# Side-chain changes in a minibinder against a WbuC-family cupin

The target is a cupin fold metalloprotein of the WbuC family, from Flavobacteriaceae.

Target sequence: MKNSKKLIEEYSHSGKGYNPYLIGPKWQVAQLNFMPELAPDAIKKIDVHHNTDETFLLMAGQAVLIAAKINNKELSFEVINLAPKKLYNIPKGCWHNIALSTDAEVLITEDANTHLGDYEFYYLNQEEQTELGLLIQSVWRK

Starting binder sequence: VLRVEEARTASELFEALAEENGPAAVLPEAWRRHGNPEKERKALEIYRRFKEERRTPGVLAYMLAEQVLGMEIPI

All structures, and all verdicts on whether a change strengthens, weakens or preserves binding, are computed rather than measured.

## P23A/T56D

With P23A/T56D, affinity for the target will probably increase. In the binder's second helix, Pro23 rests against the target's Asn113 and Leu116, and the smaller alanine keeps only the Asn113 contact. Binder loop residue Thr56 grazes target Ile23, while aspartate also brushes Tyr21 and Leu22. These light contacts do not reveal which change helps. The variant becomes the template, the best design so far and the basis for further changes.

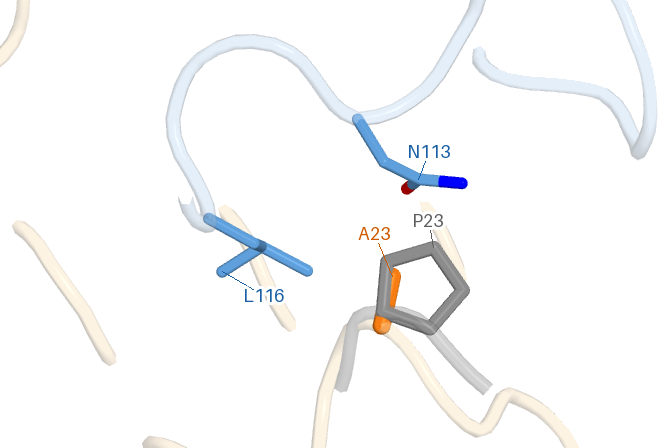
P23A beside target Asn113 and Leu116, with the old side chain in gray, the new one in orange and target residues in blue. The close-ups each come from a single predicted structure, whose polar contacts are dashed; some don't hold up in repeat predictions, and the text doesn't count them.

## R54Y/D56E

Taken as a pair, R54Y/D56E appears to disfavor binding. Binder Arg54 skims the target's Lys2, Asn3 and Ser4, whereas tyrosine grazes only Met1. Glutamate keeps the charge at 56 but reaches farther, brushing target Ile23 and Gly24. Nearby, binder Arg55 loses a hydrogen bond to the target's Tyr21 backbone and Val59 leaves target Leu22. New contacts with target Tyr18 evidently do not compensate, and the template stays.

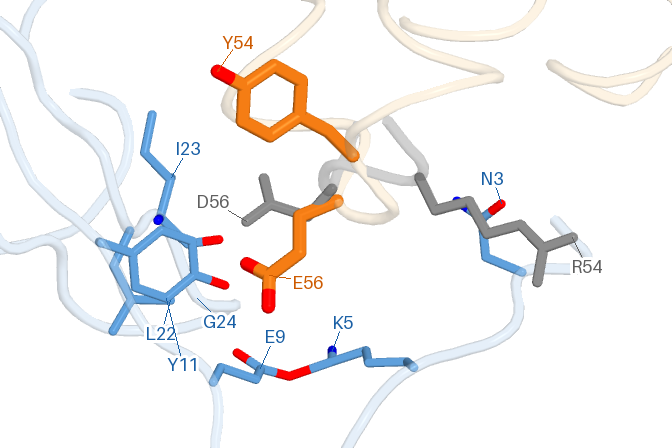
R54Y/D56E with target residues including Asn3, Lys5, Ile23 and Gly24.

## L27M/D56N

As a result of L27M/D56N, predicted affinity decreases. Methionine lies against target Leu116, as the binder's helical Leu27 does, and Asn56 gains a hydrogen bond to the target's Ile23 backbone. The contacts alone do not explain the loss. Methionine's greater flexibility or the removal of aspartate's charge could be responsible.

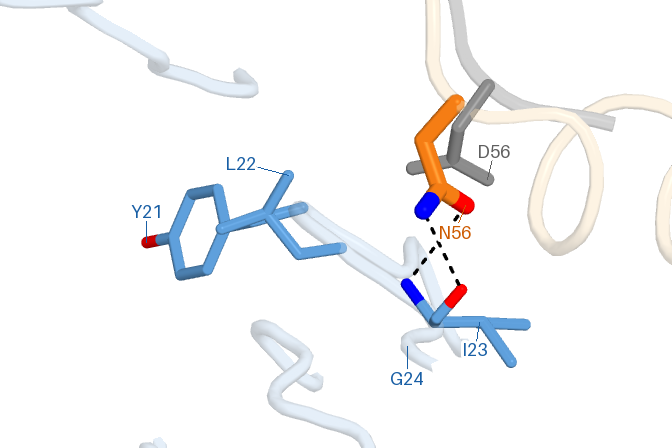
D56N with target Tyr21, Leu22, Ile23 and Gly24.

## R54G/D56T

The predicted outcome of R54G/D56T is a loss of binding. Glycine gives up arginine's faint contacts with the target's N-terminus, while the restored threonine hydrogen-bonds to the target's Ile23 backbone. For a second time, a variant with a neutral residue at binder position 56 makes this bond yet fares worse, although in both cases another change clouds the cause.

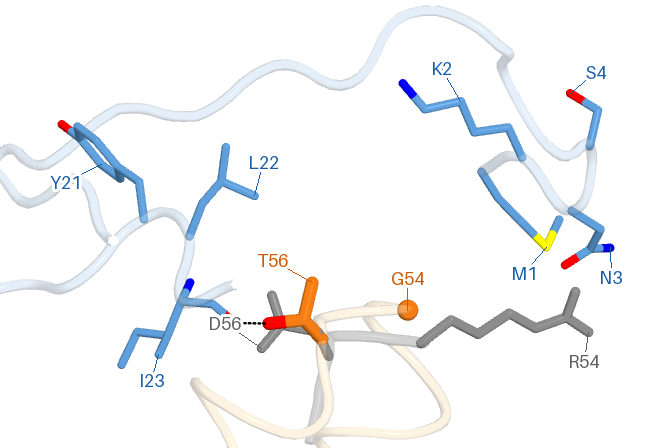
R54G/D56T with target Met1 to Ser4 and Tyr21 to Ile23.

## M63S/P74K

When M63S/P74K is modeled, the complex is strongly destabilized. In the template, Met63 of the binder's fourth helix touches target Pro20, and Pro74 of its tail nestles among target Asp47, His49, His115, Tyr119 and Phe121. The variant cannot be placed reliably on the target. Serine offers less nonpolar surface, and a flexible, charged lysine seems a poor substitute for a compact ring among aromatic side chains.

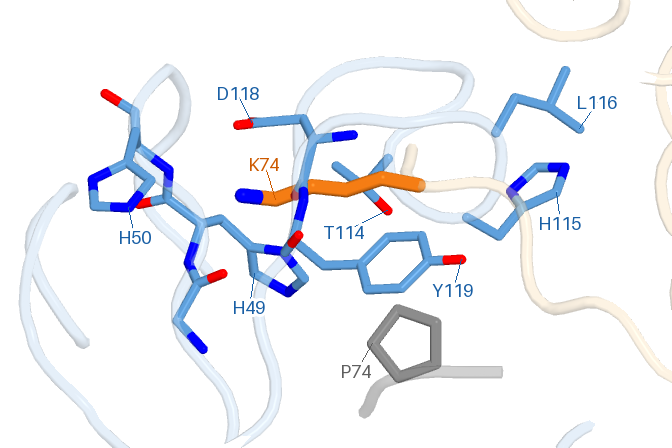
P74K, overlaid on the template's pose, with target residues including His49, His115 and Tyr119.

## A23T/A24V

In the event of A23T/A24V, affinity will probably fall sharply. Locally, the binder's second helix gains: Thr23 adds a hydrogen bond to target Asn113, and Val24 presses on target Leu116, which alanine only grazes. However, binder Asn21 loses its own bond to Asn113, Leu27 leaves Leu116, and Arg55 leaves target Tyr11. Two β-branched residues, which suit helices less well than alanine, may shift the helix and trade established contacts for new ones.

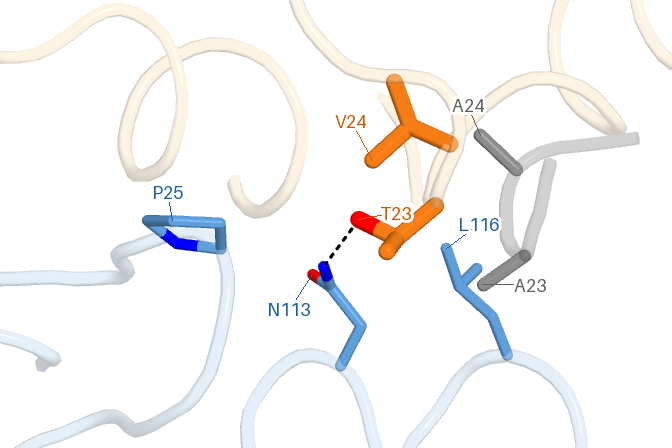
A23T/A24V with target Pro25, Asn113 and Leu116.

## Y62K/E72L

Taken together, Y62K/E72L appears to disfavor binding heavily. Tyr62, in the binder's fourth helix, spans the target's Tyr18, Pro20, Ile23 and His115. Glu72, in the tail, forms a salt bridge with target Lys45, hydrogen-bonds to Tyr123 and lies against Phe121. Lysine lacks the broad ring, and leucine can make neither polar bond. No dependable binding geometry emerges, and either change might be the cause.

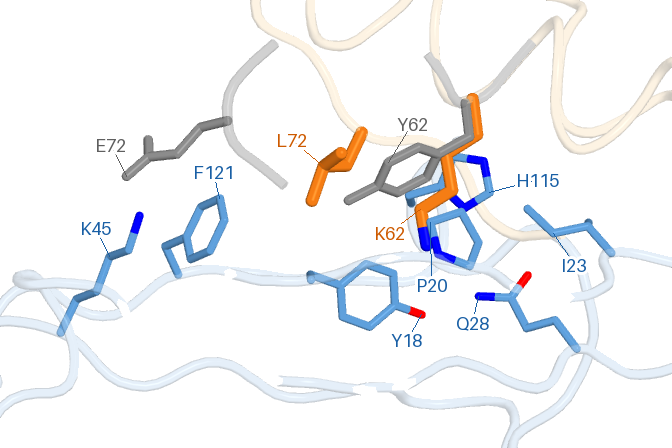
Y62K/E72L, overlaid on the template's pose, with target residues including Tyr18, Pro20, Lys45 and Phe121.

## A61S

As a result of A61S, computed affinity decreases. Ala61, in the binder's fourth helix, has no persistent contact with the target. Serine gains a hydrogen bond to target His115, but binder Pro74 loses its contact with that histidine, and Ala23 parts from target Asn113. The new bond seems to cost more in surrounding packing than it returns.

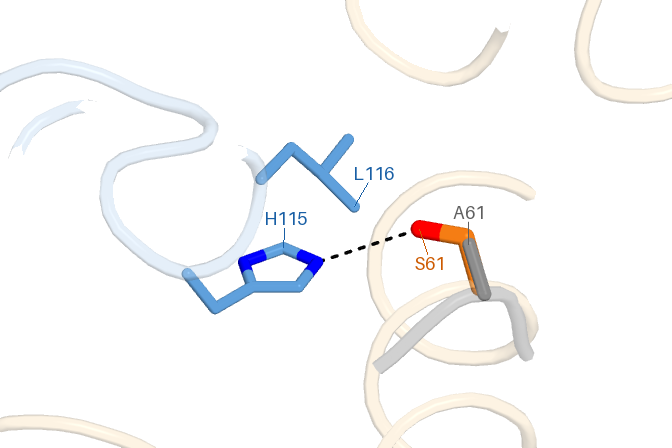
A61S with target His115 and Leu116.

## V26L/Y62H

The predicted outcome of V26L/Y62H is a large loss of binding. Binder Val26 sits against target Leu116, which the larger leucine merely grazes. His62 keeps tyrosine's contacts with target Tyr18, Pro20 and His115 but misses Ile23. Binder Leu27, Arg55 and Val59 also lose contacts, while the tail gains some with target Tyr18 and Leu38. The pattern suggests that the binder settles differently and fits less well.

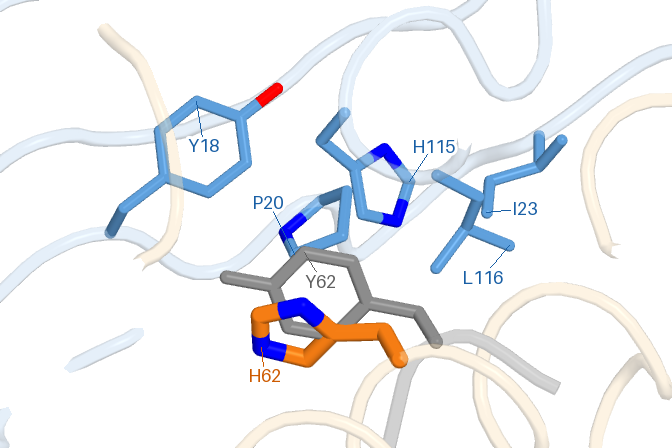
Y62H with target Tyr18, Pro20, Ile23, His115 and Leu116.

## F50A/R54E

When F50A/R54E is modeled, the complex is stabilized. Phe50, in the binder's third helix, makes no lasting target contact, and alanine just reaches target Met1. Where Arg54 only skims the target's N-terminus, glutamate lies against Ser4 and hydrogen-bonds to its side chain and backbone. Binder Asp56 also gains packing and a backbone hydrogen bond at target Ile23. Removing a positive charge near the target's Lys2 and Lys5 may help, as may removing the bulky ring. This variant becomes the template.

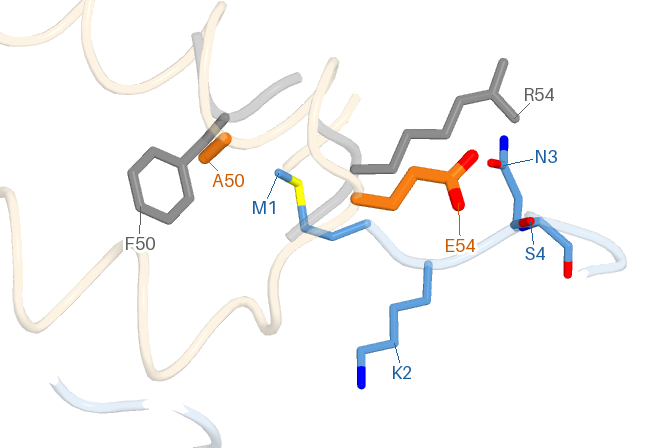
F50A/R54E with target Met1, Lys2, Asn3 and Ser4.

## D56T

With D56T, affinity will probably decrease. In the new template, binder Asp56 forms a salt bridge with target Lys2 in addition to its contacts with Ile23. Threonine only brushes these two residues, and the neighboring Arg55 loses target Tyr11. This single change isolates the value of aspartate, whose short, charged side chain apparently serves both the lysine and the Ile23 backbone.

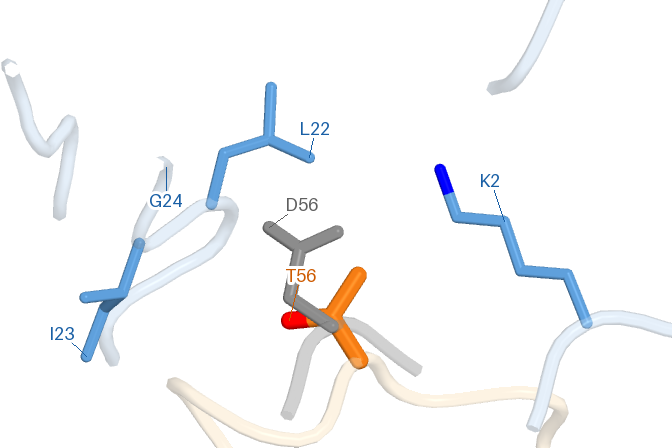
D56T with target Lys2, Leu22, Ile23 and Gly24.

## A24F/E72D

Taken as a pair, A24F/E72D appears to disfavor binding strongly, and the variant finds no convincing placement on the target. Phenylalanine adds a large ring where binder Ala24 only skims target Leu116. Aspartate preserves the charge of binder Glu72 but is one methylene shorter, perhaps too short to engage target Lys45, Phe121 and Tyr123 together. Crowding and lost reach are both plausible causes.

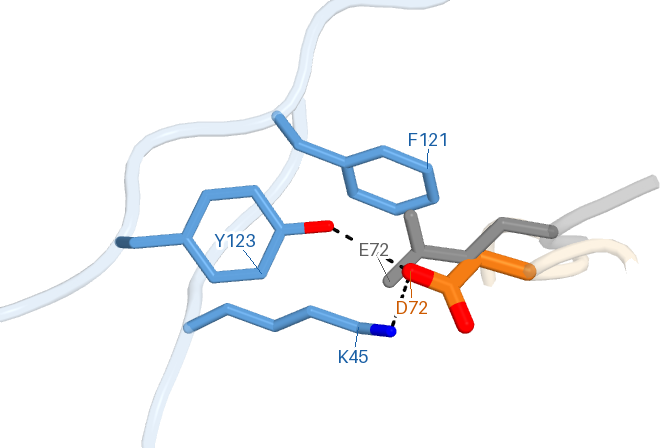
E72D with target Lys45, Phe121 and Tyr123.

## L27V/D56A

As a result of L27V/D56A, predicted affinity drops steeply, and the binder's position becomes uncertain. Valine is shorter than binder Leu27 and may not reach target Leu116. Alanine lacks the carboxylate with which binder Asp56 engages target Lys2 and the Ile23 backbone. The pair probably weakens two separate parts of the interface at once.

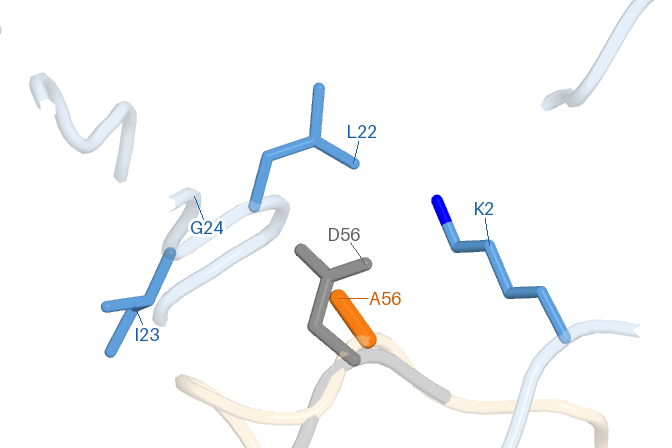
D56A, overlaid on the template's pose, with target Lys2, Leu22, Ile23 and Gly24.

## I73M

The predicted outcome of I73M is a gain in binding. In the binder's tail, between Glu72 and Pro74, isoleucine and methionine both lie against target His115, so no new partner explains the gain. The unbranched, sulfur-bearing side chain may simply fit the imidazole ring more closely. Met73 is carried into the template.

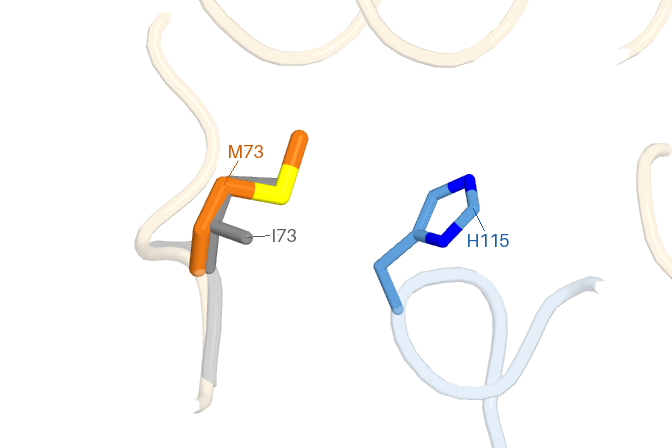
I73M with target His115.

## K51L/A61S

When K51L/A61S is modeled, the complex is greatly destabilized. Leucine keeps the contact that Lys51, in the binder's third helix, makes with target Met1. Ser61 now only grazes target Leu116. Since A61S alone is unfavorable in an earlier template, it probably contributes here, but the contacts do not account for the size of the loss.

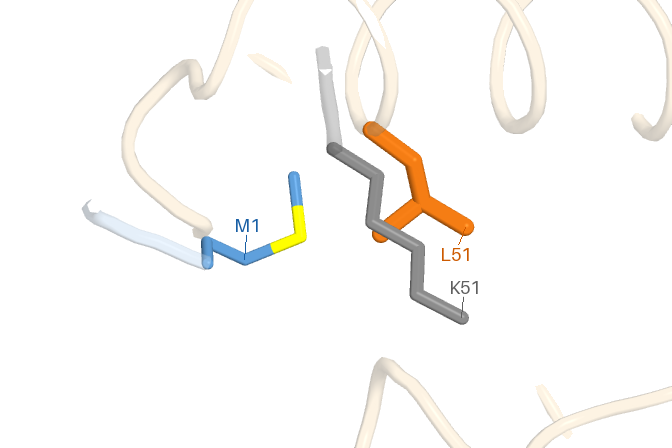
K51L with target Met1.

## E54G

In the event of E54G, affinity will probably stay put. Binder Glu54 rests against target Asn3 in this template, whereas glycine only brushes Met1, Lys2 and Asn3. Binder Asp56 loses packing with target Ile23 and Pro57 leaves Met1, at little apparent cost. Glutamate thus seems dispensable, which suggests that the F50A/R54E gain owes more to what is removed than to new hydrogen bonds. The template keeps Glu54.

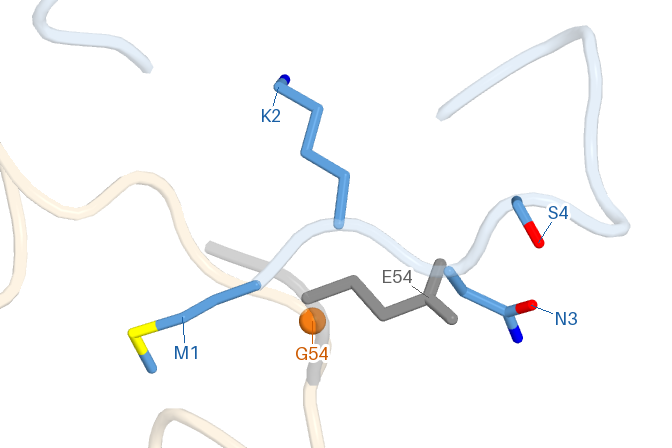
E54G with target Met1, Lys2, Asn3 and Ser4.

## A30K

Taken on its own, A30K appears to disfavor binding severely. Neither alanine nor lysine at this position in the binder's second helix makes a sustained target contact. Yet binder Asn21 loses its hydrogen bond to target Asn113, Arg55 leaves Tyr11, and Asp56 loses packing with Ile23, while binder Tyr47 picks up target Met1. The effect is presumably indirect, with the long, charged side chain disturbing the arrangement of the binder's helices.

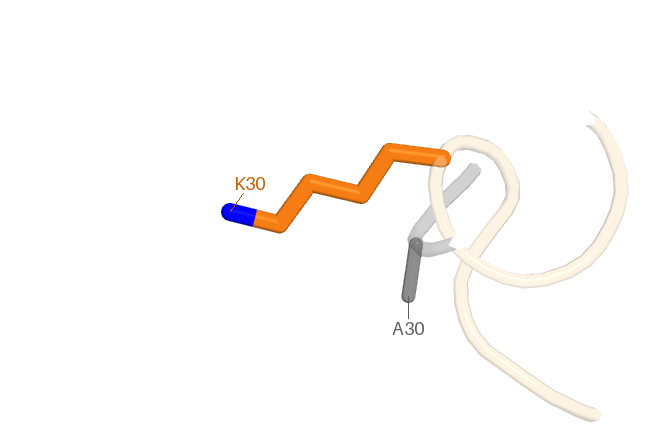
A30K, with no target residue near enough to be drawn.

## The final design and what the target favors

The best design is the template carrying P23A/F50A/R54E/T56D/I73M. It is predicted to bind far better than the starting design, with a confidently modeled interface.

Final binder sequence: VLRVEEARTASELFEALAEENGAAAVLPEAWRRHGNPEKERKALEIYRRAKEEERDPGVLAYMLAEQVLGMEMPI

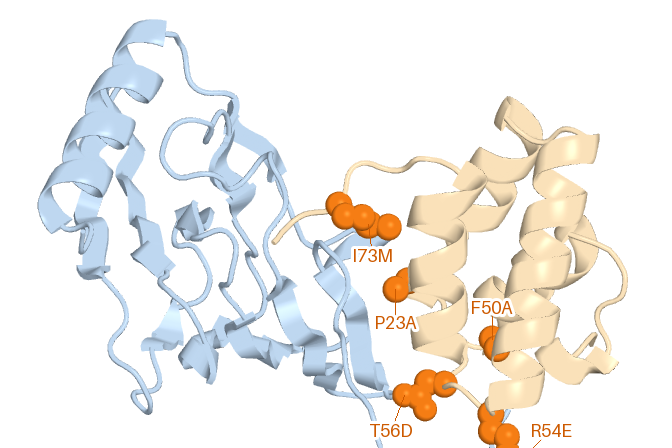
The final complex, with the target in pale blue, the binder in pale orange and side chains that differ from the start as orange spheres.

The predictions favor a binder tail that combines polar bonds with close packing. Glu72 supplies a long acidic side chain for target Lys45 and Tyr123, Met73 a flexible nonpolar one for His115, and Pro74 a compact ring beside His49, Tyr119 and Phe121. Ile75, which is never varied, contacts target Leu32 and Phe56 and hydrogen-bonds through its backbone to Asp47, His49 and His96.

On the binder's helices, the favored side chains are mostly nonpolar or aromatic. Tyr62 and Val59 cover the target surface from Tyr18 to Ile23. Ala23, Val26 and Leu27 surround target Leu116, with Asn21 bonding to Asn113 alongside. The evidence for positions 24, 26, 27, 62, 63, 72 and 74 comes from paired changes, so their individual importance is less certain.

In the binder's central loop, the predictions favor aspartate at 56, facing target Lys2 and Ile23, beside Arg55, which bonds to the target backbone at Pro20 and Tyr21. Position 54 accepts glutamate or glycine. The changes to avoid are those that remove the Asp56 charge, enlarge the alanines at 24, 30 or 61, or add a hydrogen bond at the expense of the packing around it.